Reading swaps in a minibinder against a mycobacterial EspA/EspE-like protein

The target is an ESX-1 secretion-associated protein with an EspA/EspE-like domain, from Mycobacteriaceae.

Target sequence: MVTWSHARSTLGDGTPQDGAAFDRSDHLRQAQSRVESAAPGARWTGTTADSYAEANSKQGWTLRRMAELDQRLGTEIDRSAAAVAAGRRNLDEVKQWVHDAASAVPPGVDREQTLIPIVRKGIGDVADVVQQTNGDLSAIGARIRTIGNEYRGLGDEPDVSTAVQL

Starting binder: MSVEERFEEDLQEMRDILKELKEDAKEAKESGDIDKLLNFERQIEFIEELLKHADEIIAIYRESLGEPNFNFEDNQ

This is the structural model for those sequences.
């Protein structure tokens, strides 16, 4: 039997969800384009025009960054859902294998002795699938935490910190 | 000790861990630590799936020995 303390220590923080909740990147790209096309032209000269152009460019950069982060997060959410689905399919395959192997055991006085290793292997394989799935999700969770930290870095700007918390 | 009792004893450690995780999740929820709460809830889900599949495999063992079904899955 696989020790559970090892599996617990490798578990990531990602939660399976589809990526539809994070498909707002198109809206952010459109806002980014409008901000960039509104930038003052060469007719604006002097310190005030330089300050306005600088503020507009920083807002555009921030919106582009948020759209990139939203897209990355949606990708990781999709990967998490796929990893969970694959884990469930793998668990079903283990059960089917145990069923098929047990059904292939011929009748006889030593049937129980033959079934014991089949069942033990099945239970061990279930634990291995859980551990493998947890490992995959741990890597995804680490990337999601990195994305979350990058959102918080944008929160040093006044309006970004209230927009997103994951 | 029967073989079935030995299988259940091996799984009891996982049930004890599940109980501890549920207590940890409650504590994380009360303290507002969302990252810990989500982590514990994911671990709980996986242990519950593991235990469910292990119980199903043990049921296959019982059926293969010709023991009566004490949990009916078919609808009658």
């Amino acid at each position: 039997m696989v020790t559970w303390s090892h599996a617990r220590s490798t578990l990531g923080d990602g939660t399976p969800q589809d990526g539809a909740a994070f498909d707002r990147s198109d809206h952010l790209r459109q806002a980014q384009s409008r901000v960039e096309s509104a930038a003052p032209g060469a007719r604006w000269t002097g310190t005030t025009a330089d300050s306005y152009a600088e503020a507009n460019s920083k807002q555009g950069w921030t919106l582009r960054r948020m759209a990139e982060l939203d897209q990355r997060l949606g990708t990781e959410i999709d990967r998490s859902a796929a990893a969970v689905a694959a884990g469930r399919r793998n668990l079903d395959e283990v059960k089917q294998w145990v069923h098929d192997a047990a059904s292939a055991v011929p009748p006889g006085v030593d049937r129980e002795q033959t079934l014991i290793p089949i069942v033990r292997k099945g239970i061990g394989d279930v634990a291995d699938v859980v551990q493998q799935t947890n490992g995959d999700l741990s890597a995804i969770g680490a990337r999601i935490r990195t994305i979350g930290n990058e959102y918080r870095g944008l929160g040093d700007e006044p309006d970004v910190s209230t927009a997103v918390q994951l | 000790m029967s073989v079935e009792e030995r299988f259940e004893e091996d799984l009891q450690e996982m049930r004890d861990i599940l109980k501890e995780l549920k207590e940890d999740a409650k504590e994380a929820k009360e303290s507002g630590d969302i990252d810990k709460l989500l982590n514990f809830e994911r671990q709980i889900e996986f242990i519950e799936e593991l235990l469910k599949h292990a119980d199903e495999i043990i049921a296959i063992y019982r059926e293969s020995l010709g023991e009566p079904n004490f949990n009916f899955e078919d609808n009658q």

Every structure and outcome here is computed, and none comes from a measurement.

1. What does Phe46Tyr/Ile60Val do in the binder's second helix? Result: The variant ranks about level with the starting binder, which remains the parent sequence, the best design so far. Tyr46 keeps the packing on target Val130 but loses Thr133, while the smaller Val60 still reaches target Val98 and His99. The pose shifts, adding contact with target Val126 and breaking the salt bridge from binder Glu49 to target Arg88.

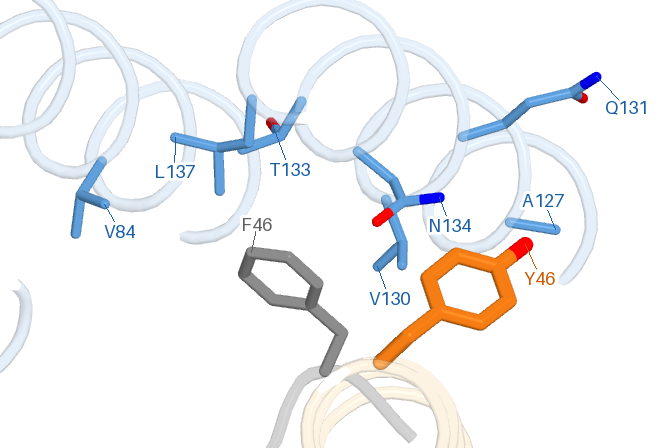
Phe46Tyr near target Val130 and Thr133, with the old side chain gray, the new one orange and target residues blue. Each close-up shows one of several predicted models, with close polar atoms joined by dashes; a bond that most other predictions lack is treated as absent in the text.

2. How does Gly32Asp/Arg42Asp/Gln43Asp fare? Result: It is predicted to weaken binding. Of these binder residues, only Arg42 steadily touches the target in the parent sequence, at Leu137. The variant has no reliable pose. Added negative charge may suit this greasy spot poorly, but no single swap can be blamed.

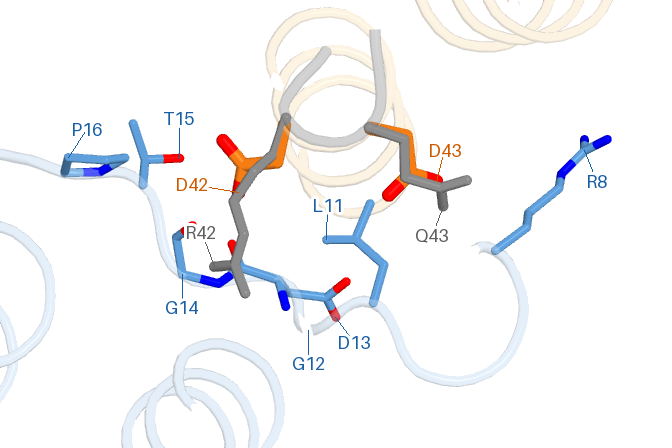
Arg42Asp/Gln43Asp overlaid on the parent's pose, near target Arg8, Leu11 and Asp13.

3. What follows from Asp24Asn/Arg42Gly? Result: The ranking is essentially unchanged, and the parent sequence stays. Binder position 24, in the first helix, has no steady contact either way. Gly42 gives up target Leu137, and in a shifted pose binder Ile57 leaves target Val119. Arginine therefore seems dispensable at 42.

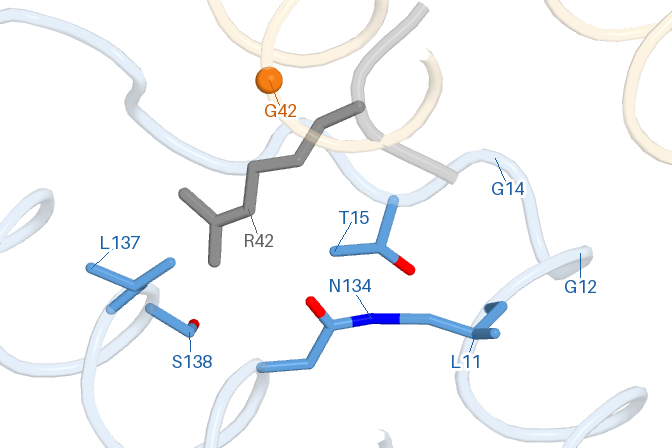
Arg42Gly near target Asn134, Leu137 and Ser138.

4. What about Phe7Leu/Asp10Glu, in the first helix? Result: The variant ranks lower. In the parent sequence, binder Phe7 lies against target Val119 and Arg120, while Asp10 has no steady partner. Leucine may cover that surface less well than a broad ring, though the variant's placement is too uncertain to tell.

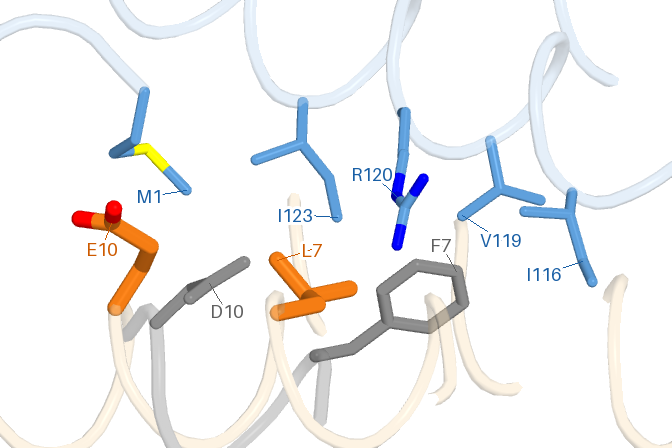
Phe7Leu/Asp10Glu overlaid on the parent's pose, near target Val119, Arg120 and Ile123.

5. How does Ile17Val/Glu49Arg compare? Result: This variant is predicted to bind more weakly. Binder Ile17 has no steady contact in the parent sequence, but Glu49 forms a salt bridge with target Arg88. Reversing that charge plausibly turns attraction into repulsion, and no dependable pose emerges.

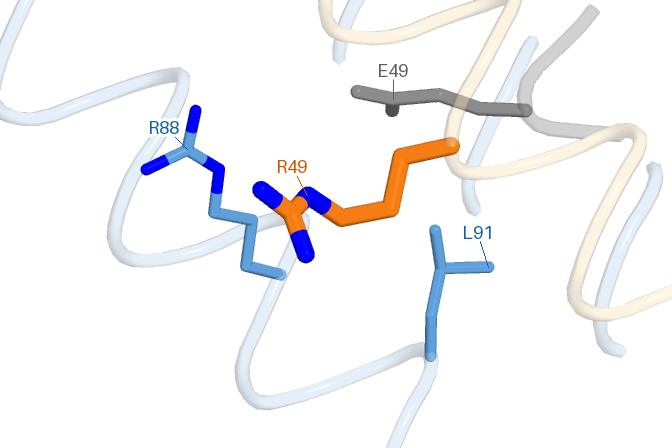
Glu49Arg near target Arg88 and Leu91.

6. What is the effect of Arg6His/Ile57Phe/Ser64Glu? Result: It ranks lower. In the parent sequence, binder Arg6 sits near the like-charged target Arg120, Ile57 fits among target Val98, Val119 and Gly122, and Ser64 touches target Leu115 and makes a backbone hydrogen bond with Arg111. A ring at 57 may crowd its site, but the variant's pose is unresolved and the swaps cannot be separated.

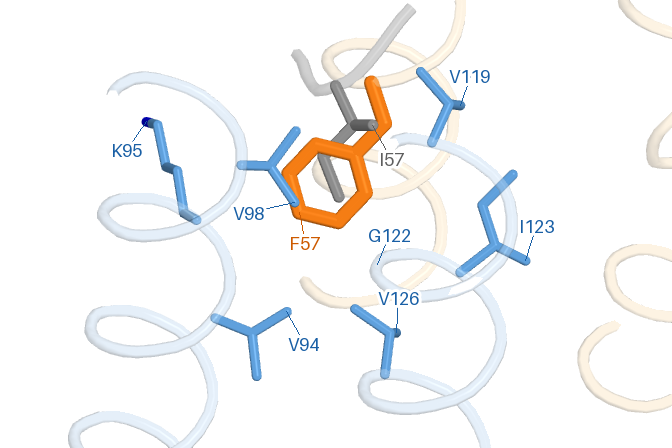
Ile57Phe near target Val98, Val119 and Gly122.

7. Where does Glu56Lys/Ile58His lead? Result: The pair is predicted to weaken binding. Binder Glu56 pairs with target Lys95 in the parent sequence, and Ile58 rests on target Ile123. Lysine facing lysine, or a polar ring facing a greasy side chain, could explain why the variant finds no convincing pose.

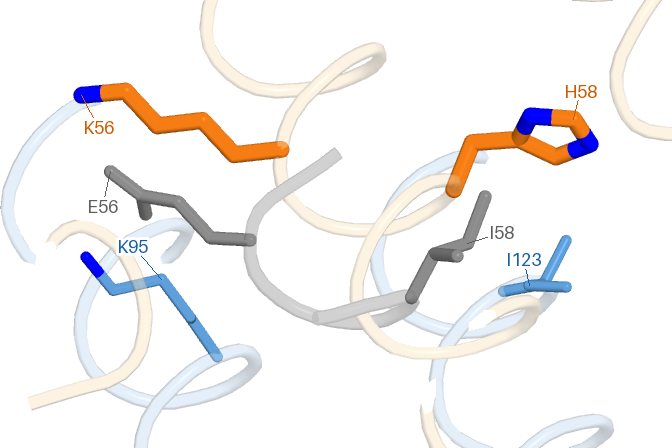
Glu56Lys/Ile58His near target Lys95 and Ile123.

8. What does Asp35Glu/Lys36Ser do near the start of the second helix? Result: It is predicted to bind far more tightly and becomes the parent sequence. Neither old residue has a steady contact. In a shifted pose, Glu35 packs against target Trp4 and forms a salt bridge with Arg152, while Ser36 hydrogen-bonds to target Arg145. Lengthening the acid and removing a positive charge both plausibly suit these arginines.

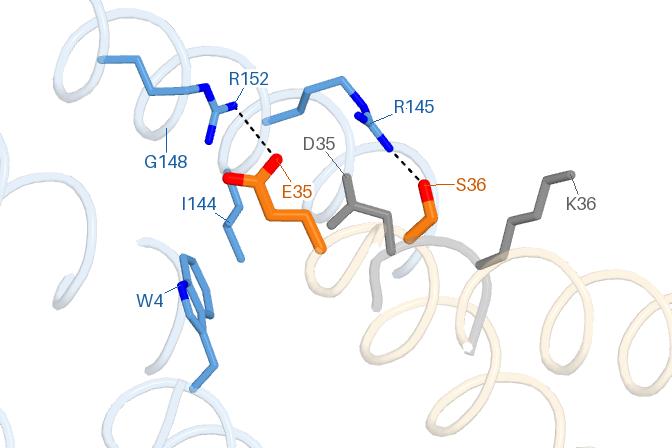
Asp35Glu/Lys36Ser near target Trp4, Arg145 and Arg152.

9. How does Asp10Asn/Leu50Ile fare? Result: It ranks far lower. In the current parent sequence, binder Asp10 forms a salt bridge with target Arg120, and Leu50 touches target Val126, Ala127 and Val130. Asparagine removes the charge, and isoleucine branches close to the helix backbone. Either could matter, and the variant has no trustworthy pose.

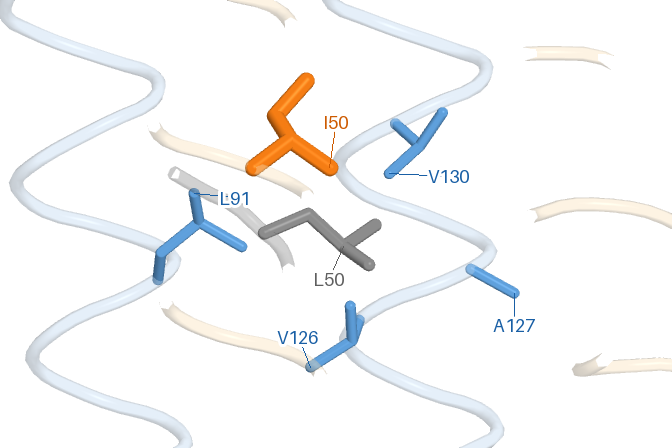
Leu50Ile near target Val126, Ala127 and Val130.

10. What comes of Phe7Ile/Arg42Pro? Result: Binding is predicted to weaken. Binder Phe7 spans target Ile116, Val119, Arg120 and Ile123, whereas Ile7 retains only Ile123. Pro42 packs on target Ser80 and Leu137, which arginine only grazes, but proline tends to distort helices. The pose shifts, gaining contacts at target Arg8, Leu11 and Ile77 while binder Gln43 leaves target Asn134.

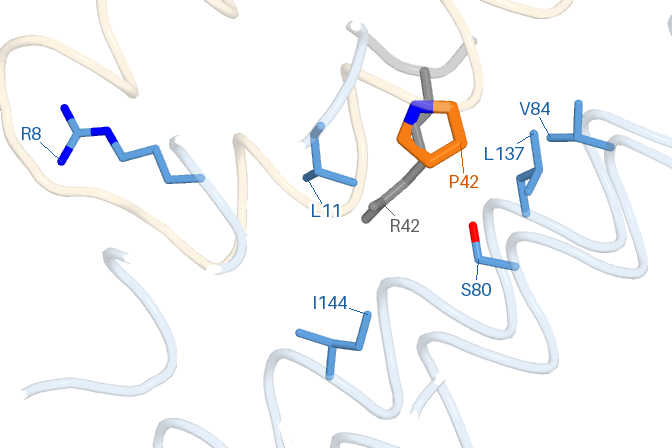
Arg42Pro near target Ser80, Val84 and Leu137.

11. What about Ile58Leu/Leu65Ser? Result: The variant is predicted to bind much more weakly. In the parent sequence, binder Ile58 contacts target Ile123, and Leu65 covers target Glu112 and Leu115. Serine offers little hydrophobic surface and leucine changes the shape at 58, so poorer packing is plausible, although the pose cannot be placed reliably.

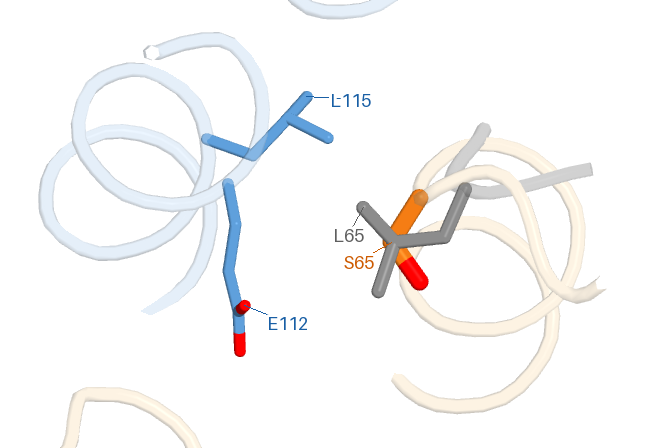
Leu65Ser overlaid on the parent's pose, near target Glu112 and Leu115.

12. How does Val3Tyr/Phe7Lys/Tyr61Met compare? Result: It ranks much lower. The binder docks differently: position 3 moves from target Ile116 to Gly124, and position 7 leaves its hydrophobic patch for target Ala127. Met61 lands on target Val94, Val98, Gly122 and Ile123, without tyrosine's hydrogen bond to target Glu112. The original aromatic rings may help hold the helices in register.

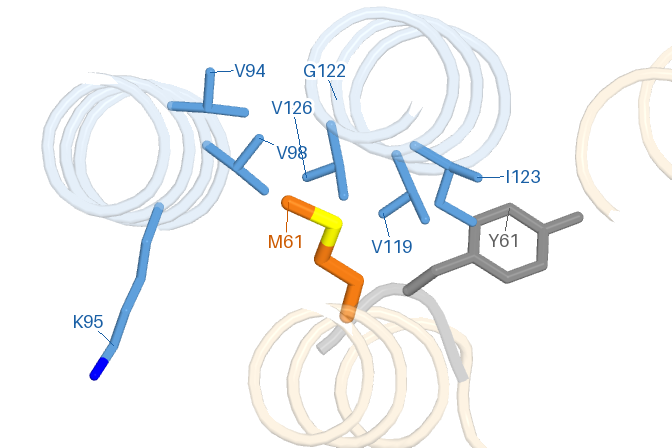
Tyr61Met near target Val94, Val98 and Ile123, with the parent overlaid on the variant's pose.

13. What is the effect of Glu35Lys/Leu50Lys? Result: It is predicted to weaken binding sharply, and no credible pose is found. One lysine replaces the acid paired with target Arg152, and the other replaces a leucine against target Val126, Ala127 and Val130. Charge repulsion and a buried charge are both reasonable suspects.

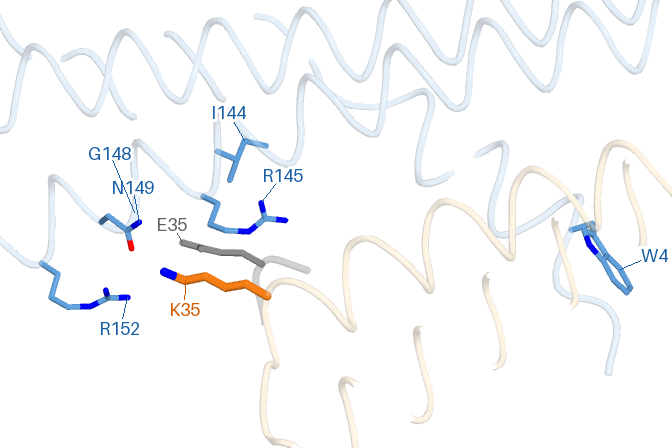
Glu35Lys near target Trp4, Arg145 and Arg152.

14. What follows from Met14Leu/Ile47Thr, with a swap in each helix? Result: The pair is predicted to strengthen binding greatly and is carried forward. Leu14 keeps methionine's contact with target Ala127 and adds Val130. Thr47 still packs on target Val130, and its hydroxyl allows a hydrogen bond to target Asn134. Binder Ile17 also reaches target Val130. These gains apparently outweigh lost contacts with target Arg88 and Leu91.

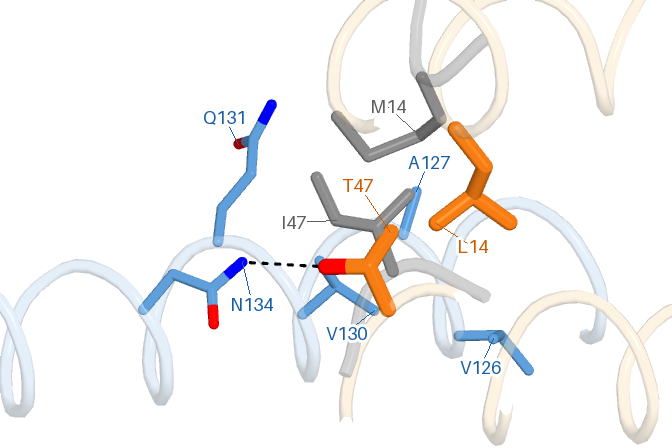
Met14Leu/Ile47Thr near target Ala127, Val130 and Asn134.

15. Where does Asp10Met/Ile58Val lead? Result: The variant ranks far below the parent sequence. Met10 still touches target Ile123 but cannot form the salt bridge to Arg120, and the shorter Val58 only brushes Ile123. Binder Leu14 and Ile17 lose target Val130. Gains at target Arg88, Leu91 and Asp92 seem unable to offset the loosened first helix.

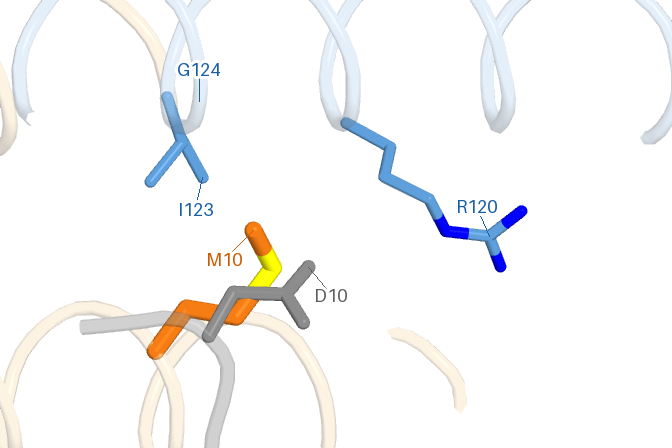
Asp10Met near target Arg120 and Ile123.

16. What does Gln43Ile/Ile58Tyr do? Result: It is predicted to bind far more weakly. Binder Gln43 packs against target Asn134 and Leu137 and hydrogen-bonds to Ser138, whereas isoleucine merely skims Leu137. Tyr58 loses target Ile123. The pose shifts, and binder Phe7 and Asp10 part from target Arg120, so the cost probably extends beyond the swapped sites.

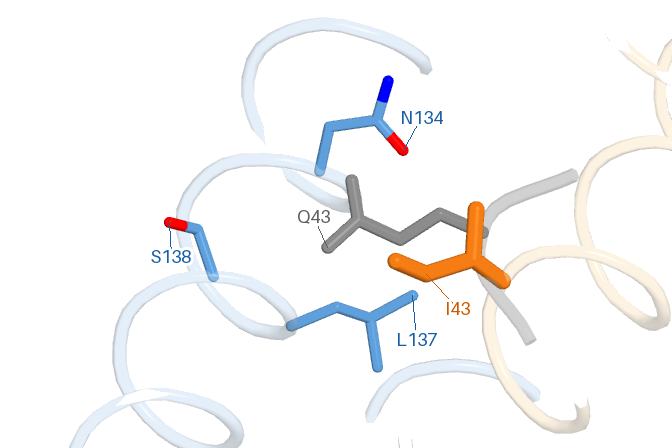
Gln43Ile near target Asn134, Leu137 and Ser138.

17. How does Arg42Gln/Leu50Ala/His53Lys fare? Result: It ranks higher and becomes the parent sequence. Gln42 preserves arginine's hydrogen bond to target Ser80 and its packing on Val84 and Leu137. Ala50 keeps only target Leu91, giving up Val126, Val129 and Val130. Lys53 stays against target Leu91 and Lys95, trading a hydrogen bond to Lys95 for a salt bridge with target Asp92. Binder Phe46 regains target Arg88 and Leu91, perhaps using room left by alanine, but no swap earns the credit alone.

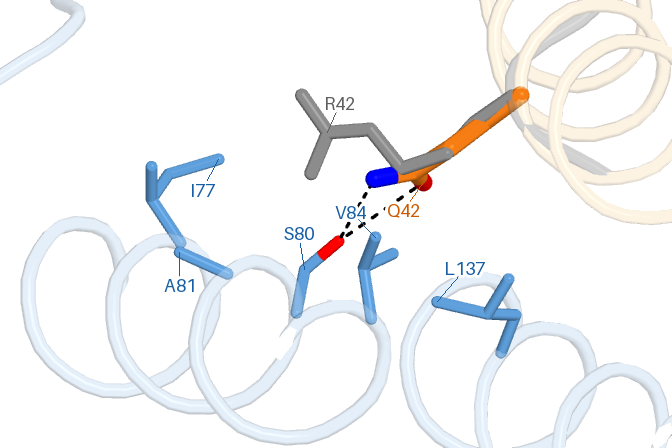
Arg42Gln near target Ser80, Val84 and Leu137.

18. What comes of Ile34Phe/Glu35Asp? Result: The ranking barely moves, and the parent sequence is kept. Binder position 34 has no steady contact with either side chain. The shorter Asp35 loses the salt bridges to target Arg145 and Arg152. The contacts do not explain why this costs so little, but it cautions against crediting Glu35 alone in variant 8.

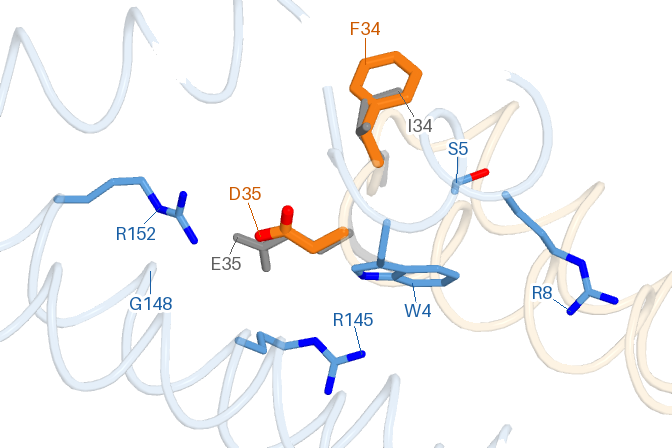
Ile34Phe/Glu35Asp near target Trp4, Arg145 and Arg152.

The best design overall is variant 17, which carries Met14Leu/Asp35Glu/Lys36Ser/Arg42Gln/Ile47Thr/Leu50Ala/His53Lys. It ranks far above the starting binder, and its interface is predicted with confidence.

Final binder: MSVEERFEEDLQELRDILKELKEDAKEAKESGDIESLLNFEQQIEFTEEALKKADEIIAIYRESLGEPNFNFEDNQ

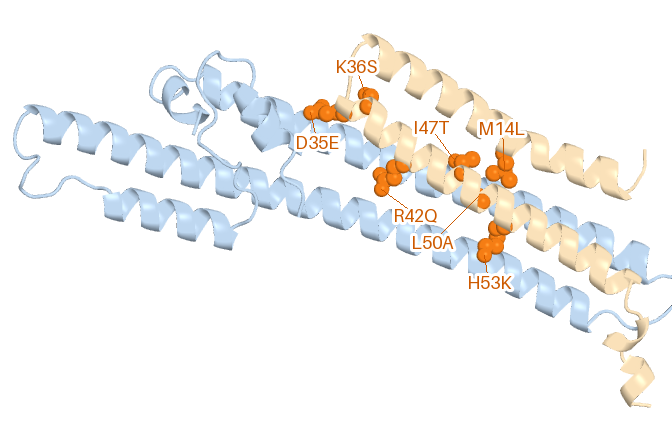
The final complex, with the target pale blue, the binder pale orange and side chains that differ from the start as orange spheres.

What does this target want from a binder? The predictions favor hydrophobic cover along the target helix from Leu115 to Val130, supplied by binder Phe7, Leu14, Ile57, Ile58, Tyr61 and Leu65, with Phe46 reaching across to target Leu91. Every variant replacing Phe7 or Ile58 ranks lower, though always with other swaps present. Binder position 50 accommodates leucine or alanine, and position 42 tolerates glutamine or even glycine.

Around that core, the predictions favor complementary charges: binder Asp10 for target Arg120, Glu49 for Arg88, Glu56 for Lys95, Lys53 for Asp92, and an acid at 35 beside Ser36 near target Arg145 and Arg152. Binder Gln43 and Thr47 supply hydrogen bonds to target Ser138 and Asn134. The changes they disfavor, judging from combined swaps, are reversing those acids, neutralizing Asp10, putting lysine on the hydrophobic face, and trading Phe7, Tyr61 or Leu65 for smaller side chains.